User: What is the target, and where does the binder sit on it? These are the sequences.

Target: MDVKTRKKEILKEYKERAITGGAYVITNKVTGKMLLMCETDLKGSQNRFNFMSMTGSCFNSKLQKDWNEFGARSFTFTILEELEMKETQNIVEFKEDLKILEELWREKLGEDKLY

Starting binder: GNFMVDIHGGTLTIYAYNLTLEELVEKIAEEFKLSKKQEKKLYKLIKKDFEEQPDPERILEFPGEEFLEIIDVLYDQ

Computed backbone of the complex, before any changes:
Amino acid sequence: MDVKTRKKEILKEYKERAITGGAYVITNKVTGKMLLMCETDLKGSQNRFNFMSMTGSCFNSKLQKDWNEFGARSFTFTILEELEMKETQNIVEFKEDLKILEELWREKLGEDKLY
Amino acid sequence: GNFMVDIHGGTLTIYAYNLTLEELVEKIAEEFKLSKKQEKKLYKLIKKDFEEQPDPERILEFPGEEFLEIIDVLYDQ
């Protein structure tokens, strides 16, 4: 794709702001322990995890000790639930929904299984 | 290697691991085939955010006007 076409796509996405948020976990396969996260941009969350996995770097302090001990290959990324921001919502309202979603998933998963 | 420029949904984020500012800018300039002029502009645009993070794992987020400025530098016709 040429530079001019790519730039036009980027600016179109900027104006449209089509984002999907939600809940996900990063799971330590060795221990079964999970990091629960709810974020506004799941694609960004996935891209960050992919970078961490490919480079062996860890961008999360709660995971850092186990990431170092067990290695990047011991961790997986799994989406639990997607939420799309509605046209009737602003970002503050959307973040409030994500907070409620996080609380519900924290209860479902159990605190003893979470980082 | 140790970096990624993530552009999607109107958001620009730079992930960097264990790179100096100079190394990061050089690697981005190589990937996007930037001129020396563009490279200097990029350096100035990200320097503050980079230096504010002491850890080797850096996440540089650029919303709004900063997003548009960096997009113009990376895709300058």

Advisor: The target is a GIY-YIG nuclease family protein from Oscillospiraceae. Its site includes a helical stretch from Val3 to Tyr14 and a region of helix and loops from Asp41 to Phe59. The 77-residue minibinder lays its third helix against the former, while its strands cover the latter. Every structure, and every gain, loss or lack of change described here, is estimated by computation rather than measured.

User: What happens with the binder substitution p.Tyr75Asn?

Advisor: It is strongly disfavored by the calculation. Tyr75, in the binder's third helix, rests against target Val3, Arg6, Lys7 and Ile10. With asparagine, no reliable binding arrangement is predicted. A short polar amide probably cannot replace a ring that covers so much hydrocarbon, including the stems of arginine and lysine.

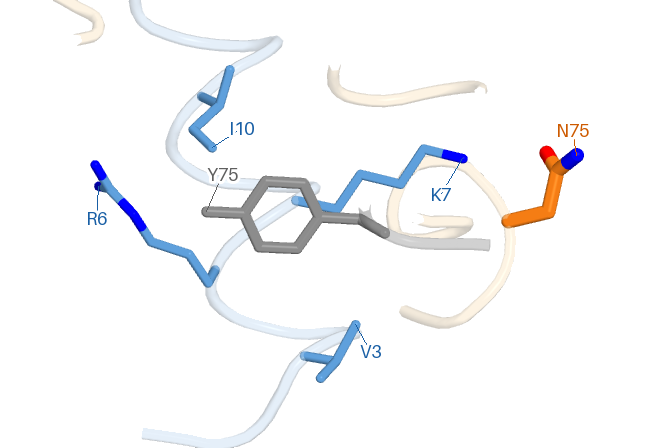
The p.Tyr75Asn variant is laid onto the earlier design's pose, with the old side chain gray, the new one orange, and target Val3, Arg6, Lys7 and Ile10 blue. Each close-up shows one of several predicted models, with close polar atoms joined by dashes; the text goes by what most predictions agree on, which may be fewer bonds.

User: And p.Leu68Val, in the same helix?

Advisor: The calculation disfavors it. Leucine lies against target Tyr14, whereas valine only grazes target Leu11, and binder His8 stops packing against target Asp41. Valine may be too short to reach the tyrosine.

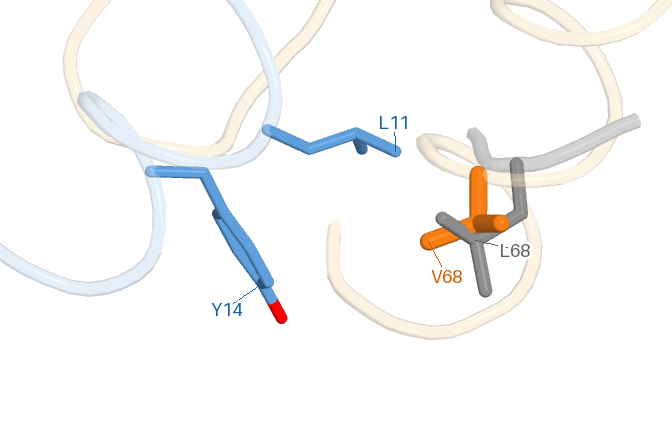
Binder p.Leu68Val is shown with target Leu11 and Tyr14.

User: How does p.Phe3Trp/p.Gly9His fare?

Advisor: This pair is heavily disfavored. Either ring at binder position 3, in the first strand, just brushes target Phe51. In the following loop, position 9 trades its backbone hydrogen bond with target Glu13 for one with target Arg17, which the histidine also leans on. Binder Ile59 gains contact with target Arg48, but binder Ile7 loses its backbone bond to target Arg6, and His8 its packing against target Asp41. The loop may shift, though neither substitution is isolated.

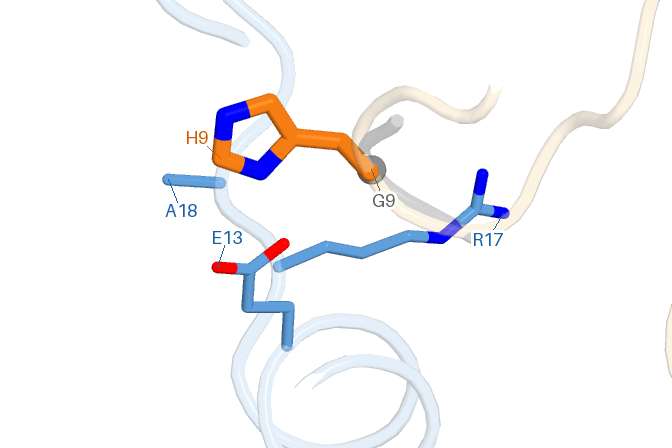
Binder p.Gly9His appears beside target Glu13, Arg17 and Ala18.

User: What about p.Asn2Val?

Advisor: It is disfavored by a wide margin. Binder Asn2, a loop residue, only skims target Phe51 and Thr55, yet the valine variant cannot be placed with confidence. Such light contacts do not explain the result.

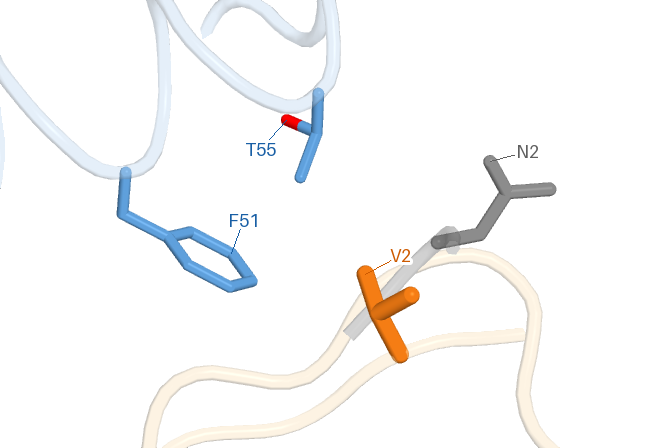
Binder p.Asn2Val is shown near target Phe51 and Thr55.

User: What does p.Asp72Glu do?

Advisor: The calculation strongly disfavors it. Asp72, in the binder's third helix, forms a salt bridge with target Lys7, and the glutamate variant yields no dependable complex. Since the charge is unchanged, side-chain length and geometry probably matter.

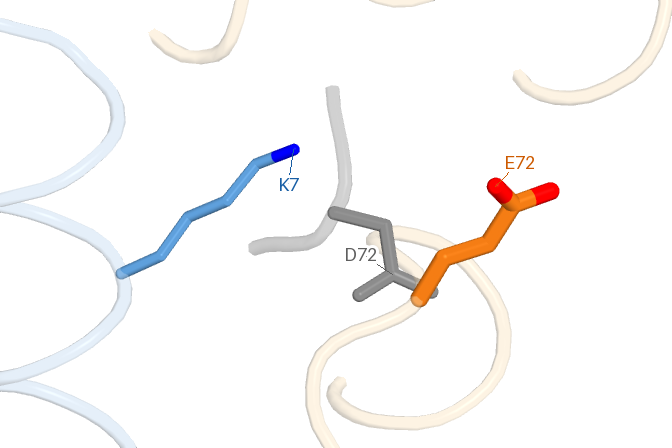
Binder p.Asp72Glu is drawn with target Lys7.

User: And p.Phe67Tyr?

Advisor: This substitution is favored and becomes the current lead. Both rings sit against target Ile10 and Tyr14 from the binder's third helix. Tyrosine keeps the aromatic packing and adds a hydroxyl, but no new contact accounts for the gain.

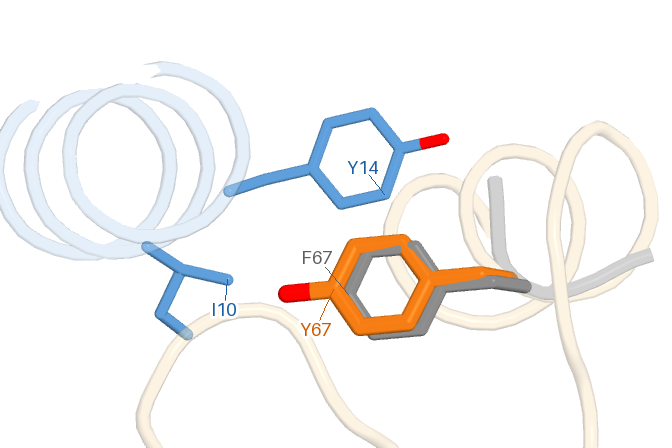
Binder p.Phe67Tyr appears with target Ile10 and Tyr14.

User: What comes of adding p.Gly1Asp?

Advisor: It is disfavored relative to the current lead. The binder's first residue lightly touches target Phe51, Met54 and Thr55 as glycine, and only Met54 and Thr55 as aspartate. Binder Tyr15 gains packing against target Phe59. Losing glycine's flexibility may cost something, but the contacts give no clear reason.

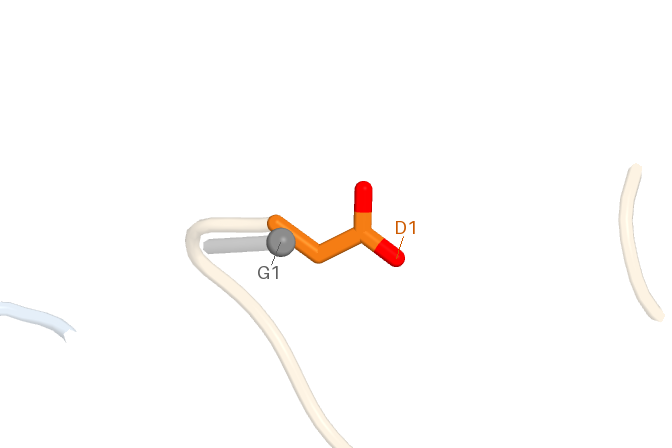
Binder p.Gly1Asp is shown with no target residue close enough to draw.

User: How about p.Asn2Met/p.Gly10Lys?

Advisor: Together they are strongly disfavored. Binder Met2 settles against target Met54 and Thr55, where asparagine made only glancing contact with the target. Loop residue Gly10 hardly meets target Glu13, Tyr14 and Arg17, while lysine hydrogen-bonds to the target's Tyr14 backbone and lies along Tyr14 and Ile19. Binder Glu57 also gains a hydrogen bond to target Ser57. These additions leave the outcome unexplained: more contact need not mean a better design.

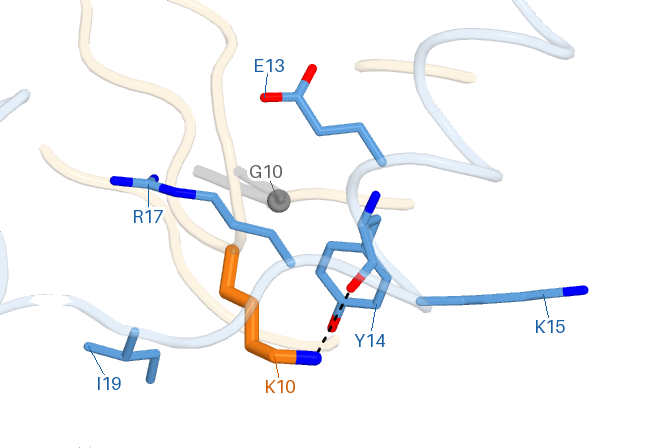
Binder p.Gly10Lys is shown among target Glu13, Tyr14, Lys15, Arg17 and Ile19.

User: What is the outcome for p.Met4Val/p.Gly10Tyr?

Advisor: The calculation heavily disfavors the pair and finds no trustworthy placement. Met4, in the binder's first strand, had packed against target Asn47 and Phe51. Valine may lack that reach, or tyrosine may crowd the loop where glycine fitted; this trial cannot separate the two.

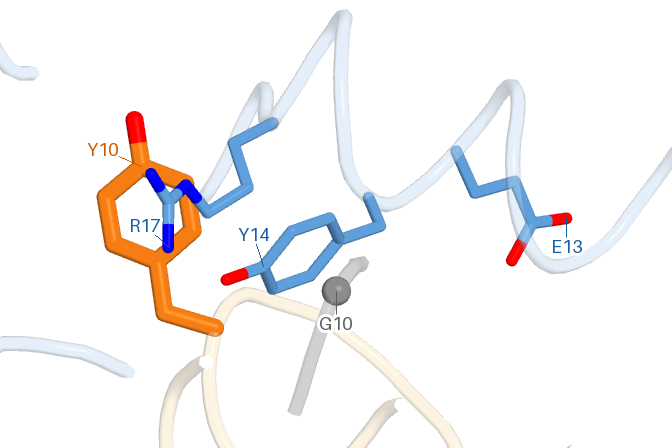
Binder p.Gly10Tyr, with the variant laid onto the earlier design's pose, is shown beside target Glu13, Tyr14 and Arg17.

User: And p.Asn2Lys/p.Gln77Ile?

Advisor: That combination is strongly disfavored. Binder Lys2 presses against target Phe51 and Thr55, which asparagine only skimmed, while the binder's terminal position 77 has no lasting target contact in either form. Binder His8 loses its packing against target Asp41, which may contribute, but neither substitution can be singled out.

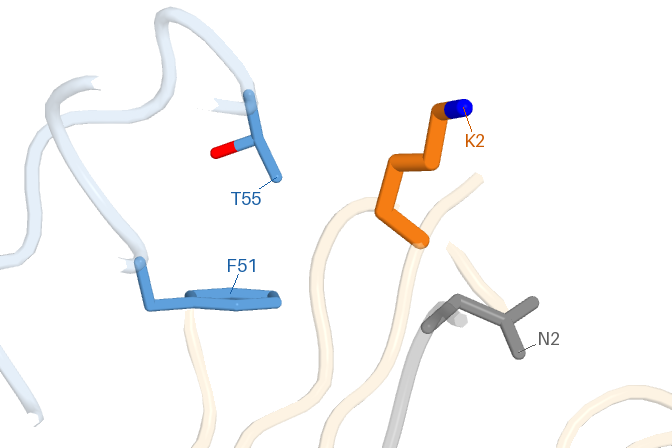
Binder p.Asn2Lys is drawn beside target Phe51 and Thr55.

User: What happens with p.Glu57Leu?

Advisor: The calculation favors it, so it joins Tyr67 in the current lead. Glu57, in the binder's third strand, rests on target Phe59. Leucine reaches both Phe51 and Phe59 of the target, although binder Ile59 loses contact with the latter. A nonpolar side chain plausibly suits this aromatic patch better than a carboxylate, which is costly to shield from water.

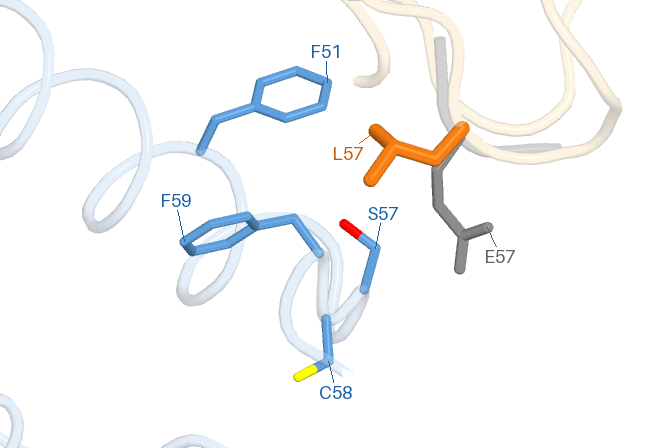
Binder p.Glu57Leu appears with target Phe51, Ser57, Cys58 and Phe59.

User: How does p.Gly1Gln/p.His8Asn compare?

Advisor: It is disfavored. Binder Gln1 packs against target Met54, which glycine only brushed. His8, in the binder's first strand, had hydrogen-bonded to target Asp41 and the Gly44 backbone while touching Asp41 and Lys43; asparagine keeps only the Lys43 contact. Binder Gly9, Tyr67 and Ile71 also lose contacts with target Glu13, Ile10 and Lys7, respectively. The missing histidine bonds are a plausible cause, though position 1 changes too.

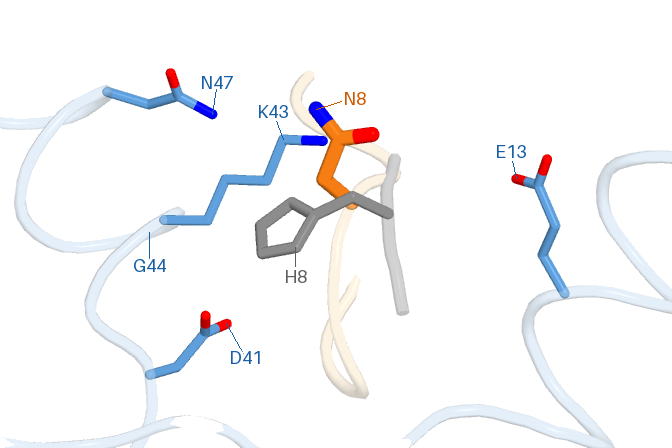
Binder p.His8Asn is shown with target Glu13, Asp41, Lys43, Gly44 and Asn47.

User: What about p.Met4Val/p.His8Asp?

Advisor: These are disfavored by a large margin, and no convincing complex emerges. Aspartate would put a negative charge near target Asp41, formerly histidine's hydrogen-bond partner, while valine could weaken packing against target Asn47 and Phe51. Either or both may be responsible.

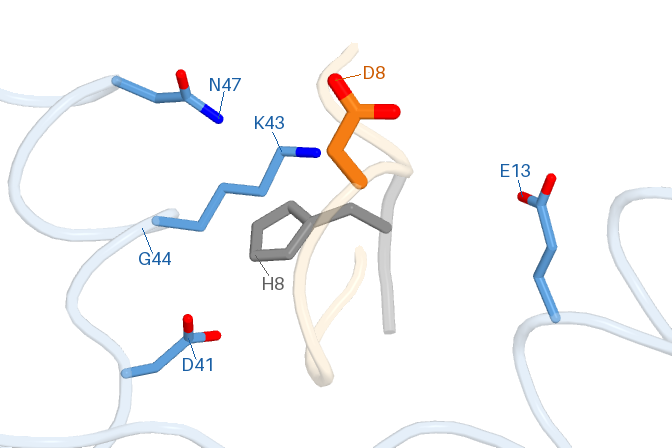
Binder p.His8Asp is drawn among target Glu13, Asp41, Lys43, Gly44 and Asn47.

User: And p.Arg58Gln/p.Tyr67Phe?

Advisor: The pair is favored and carried forward as the current lead. Binder position 58, in the third strand, makes no persistent target contact before or after. Position 67 returns to phenylalanine, still against target Ile10 and Tyr14. Tyrosine's earlier advantage might point to Gln58 as the helpful change, but Leu57 has arrived since, so credit remains uncertain. The contacts offer no explanation.

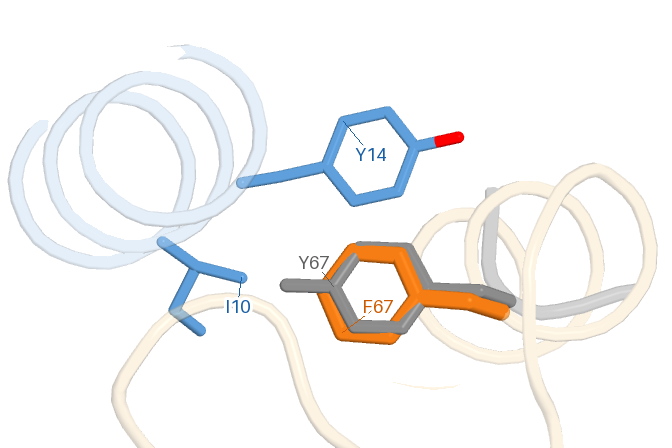
Binder p.Tyr67Phe appears beside target Ile10 and Tyr14.

User: What does p.Ile7Glu do?

Advisor: It is strongly disfavored by the calculation. Ile7, in the binder's first strand, lies against target Ile10. Glutamate keeps that contact and adds a salt bridge to target Arg6, but binder Gly9 loses its backbone hydrogen bond to target Glu13. The bridge probably cannot repay that loss and the cost of placing charge against a nonpolar residue.

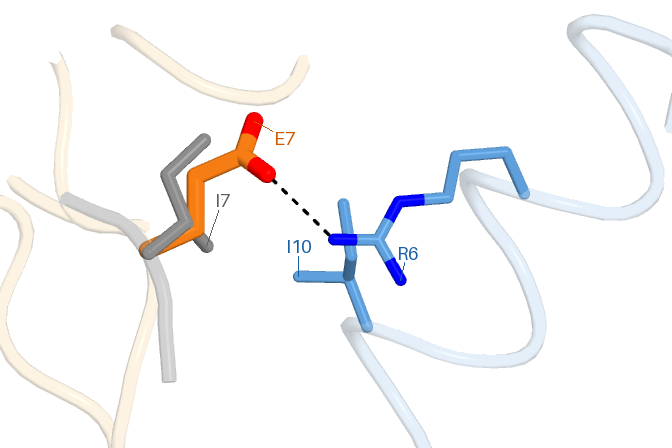
Binder p.Ile7Glu is shown with target Arg6 and Ile10.

User: How does p.Asn2Asp/p.Tyr17Lys fare?

Advisor: The calculation heavily disfavors it. Binder Asp2 retains only a faint touch on target Phe51. Tyr17, in the binder's second strand, had covered target Phe51, Thr55 and Ser57; lysine hydrogen-bonds to Ser57 and the Thr55 backbone but gives up Phe51. Binder Ile7 and Tyr15 gain packing against target Tyr14 and Phe59, respectively. However, binder Phe67 leaves target Ile10 and Tyr14, and target Glu13 loses its bond to binder Gly9 while lying near the like-charged binder Asp6. This suggests a shifted interface, which cannot be assigned to either substitution alone.

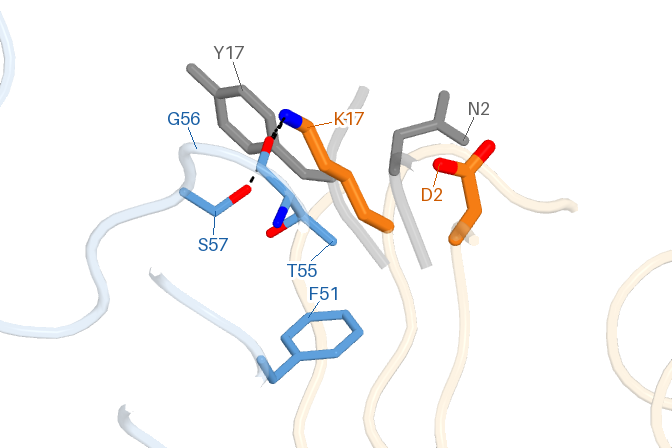
Binder p.Asn2Asp/p.Tyr17Lys is drawn with target Phe51, Thr55, Gly56 and Ser57.

User: Which design is best overall?

Advisor: It is the starting binder with p.Glu57Leu/p.Arg58Gln. The calculation strongly favors it over the start, and its predicted interface is confident.

Final binder: GNFMVDIHGGTLTIYAYNLTLEELVEKIAEEFKLSKKQEKKLYKLIKKDFEEQPDPLQILEFPGEEFLEIIDVLYDQ

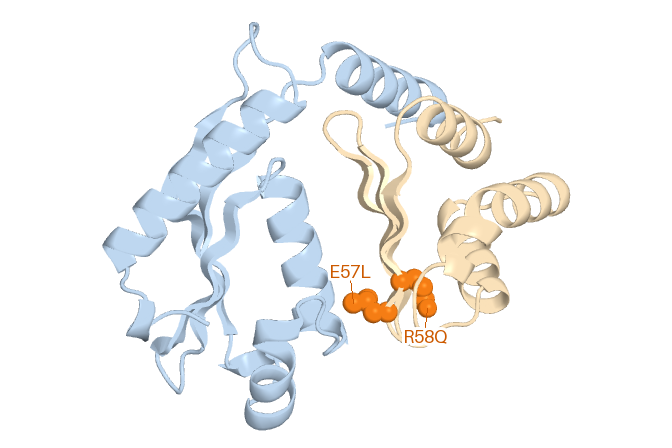
The whole final complex is shown with the target pale blue, the binder pale orange, and the side chains changed by p.Glu57Leu/p.Arg58Gln as orange spheres.

User: What does this target want from a binder?

Advisor: The predictions favor nonpolar cover over both parts of the site. Against the target helix bearing Ile10 and Tyr14, that means an aromatic ring at binder position 67, leucine rather than valine at 68, and the large ring of Tyr75, with the untested Ile71 between them. Around target Phe51 and Phe59, they favor leucine over glutamate at binder position 57. Binder Met4, Tyr15 and Tyr17 also cover target Phe51, though no trial isolates their roles.

The favored designs keep specific polar partners too: binder Asp72 with target Lys7, binder His8 with target Asp41, binder Asp6 with target Asn47, and the binder's Gly9 backbone with target Glu13.

The predictions argue against shrinking binder residues 68 or 75, lengthening Asp72, or putting an acid at position 7. Every variant altering binder Gly1, Asn2, Gly9 or Gly10 is also disfavored, although most carry a second substitution. Added contacts at those loop positions are no assurance of stronger predicted binding.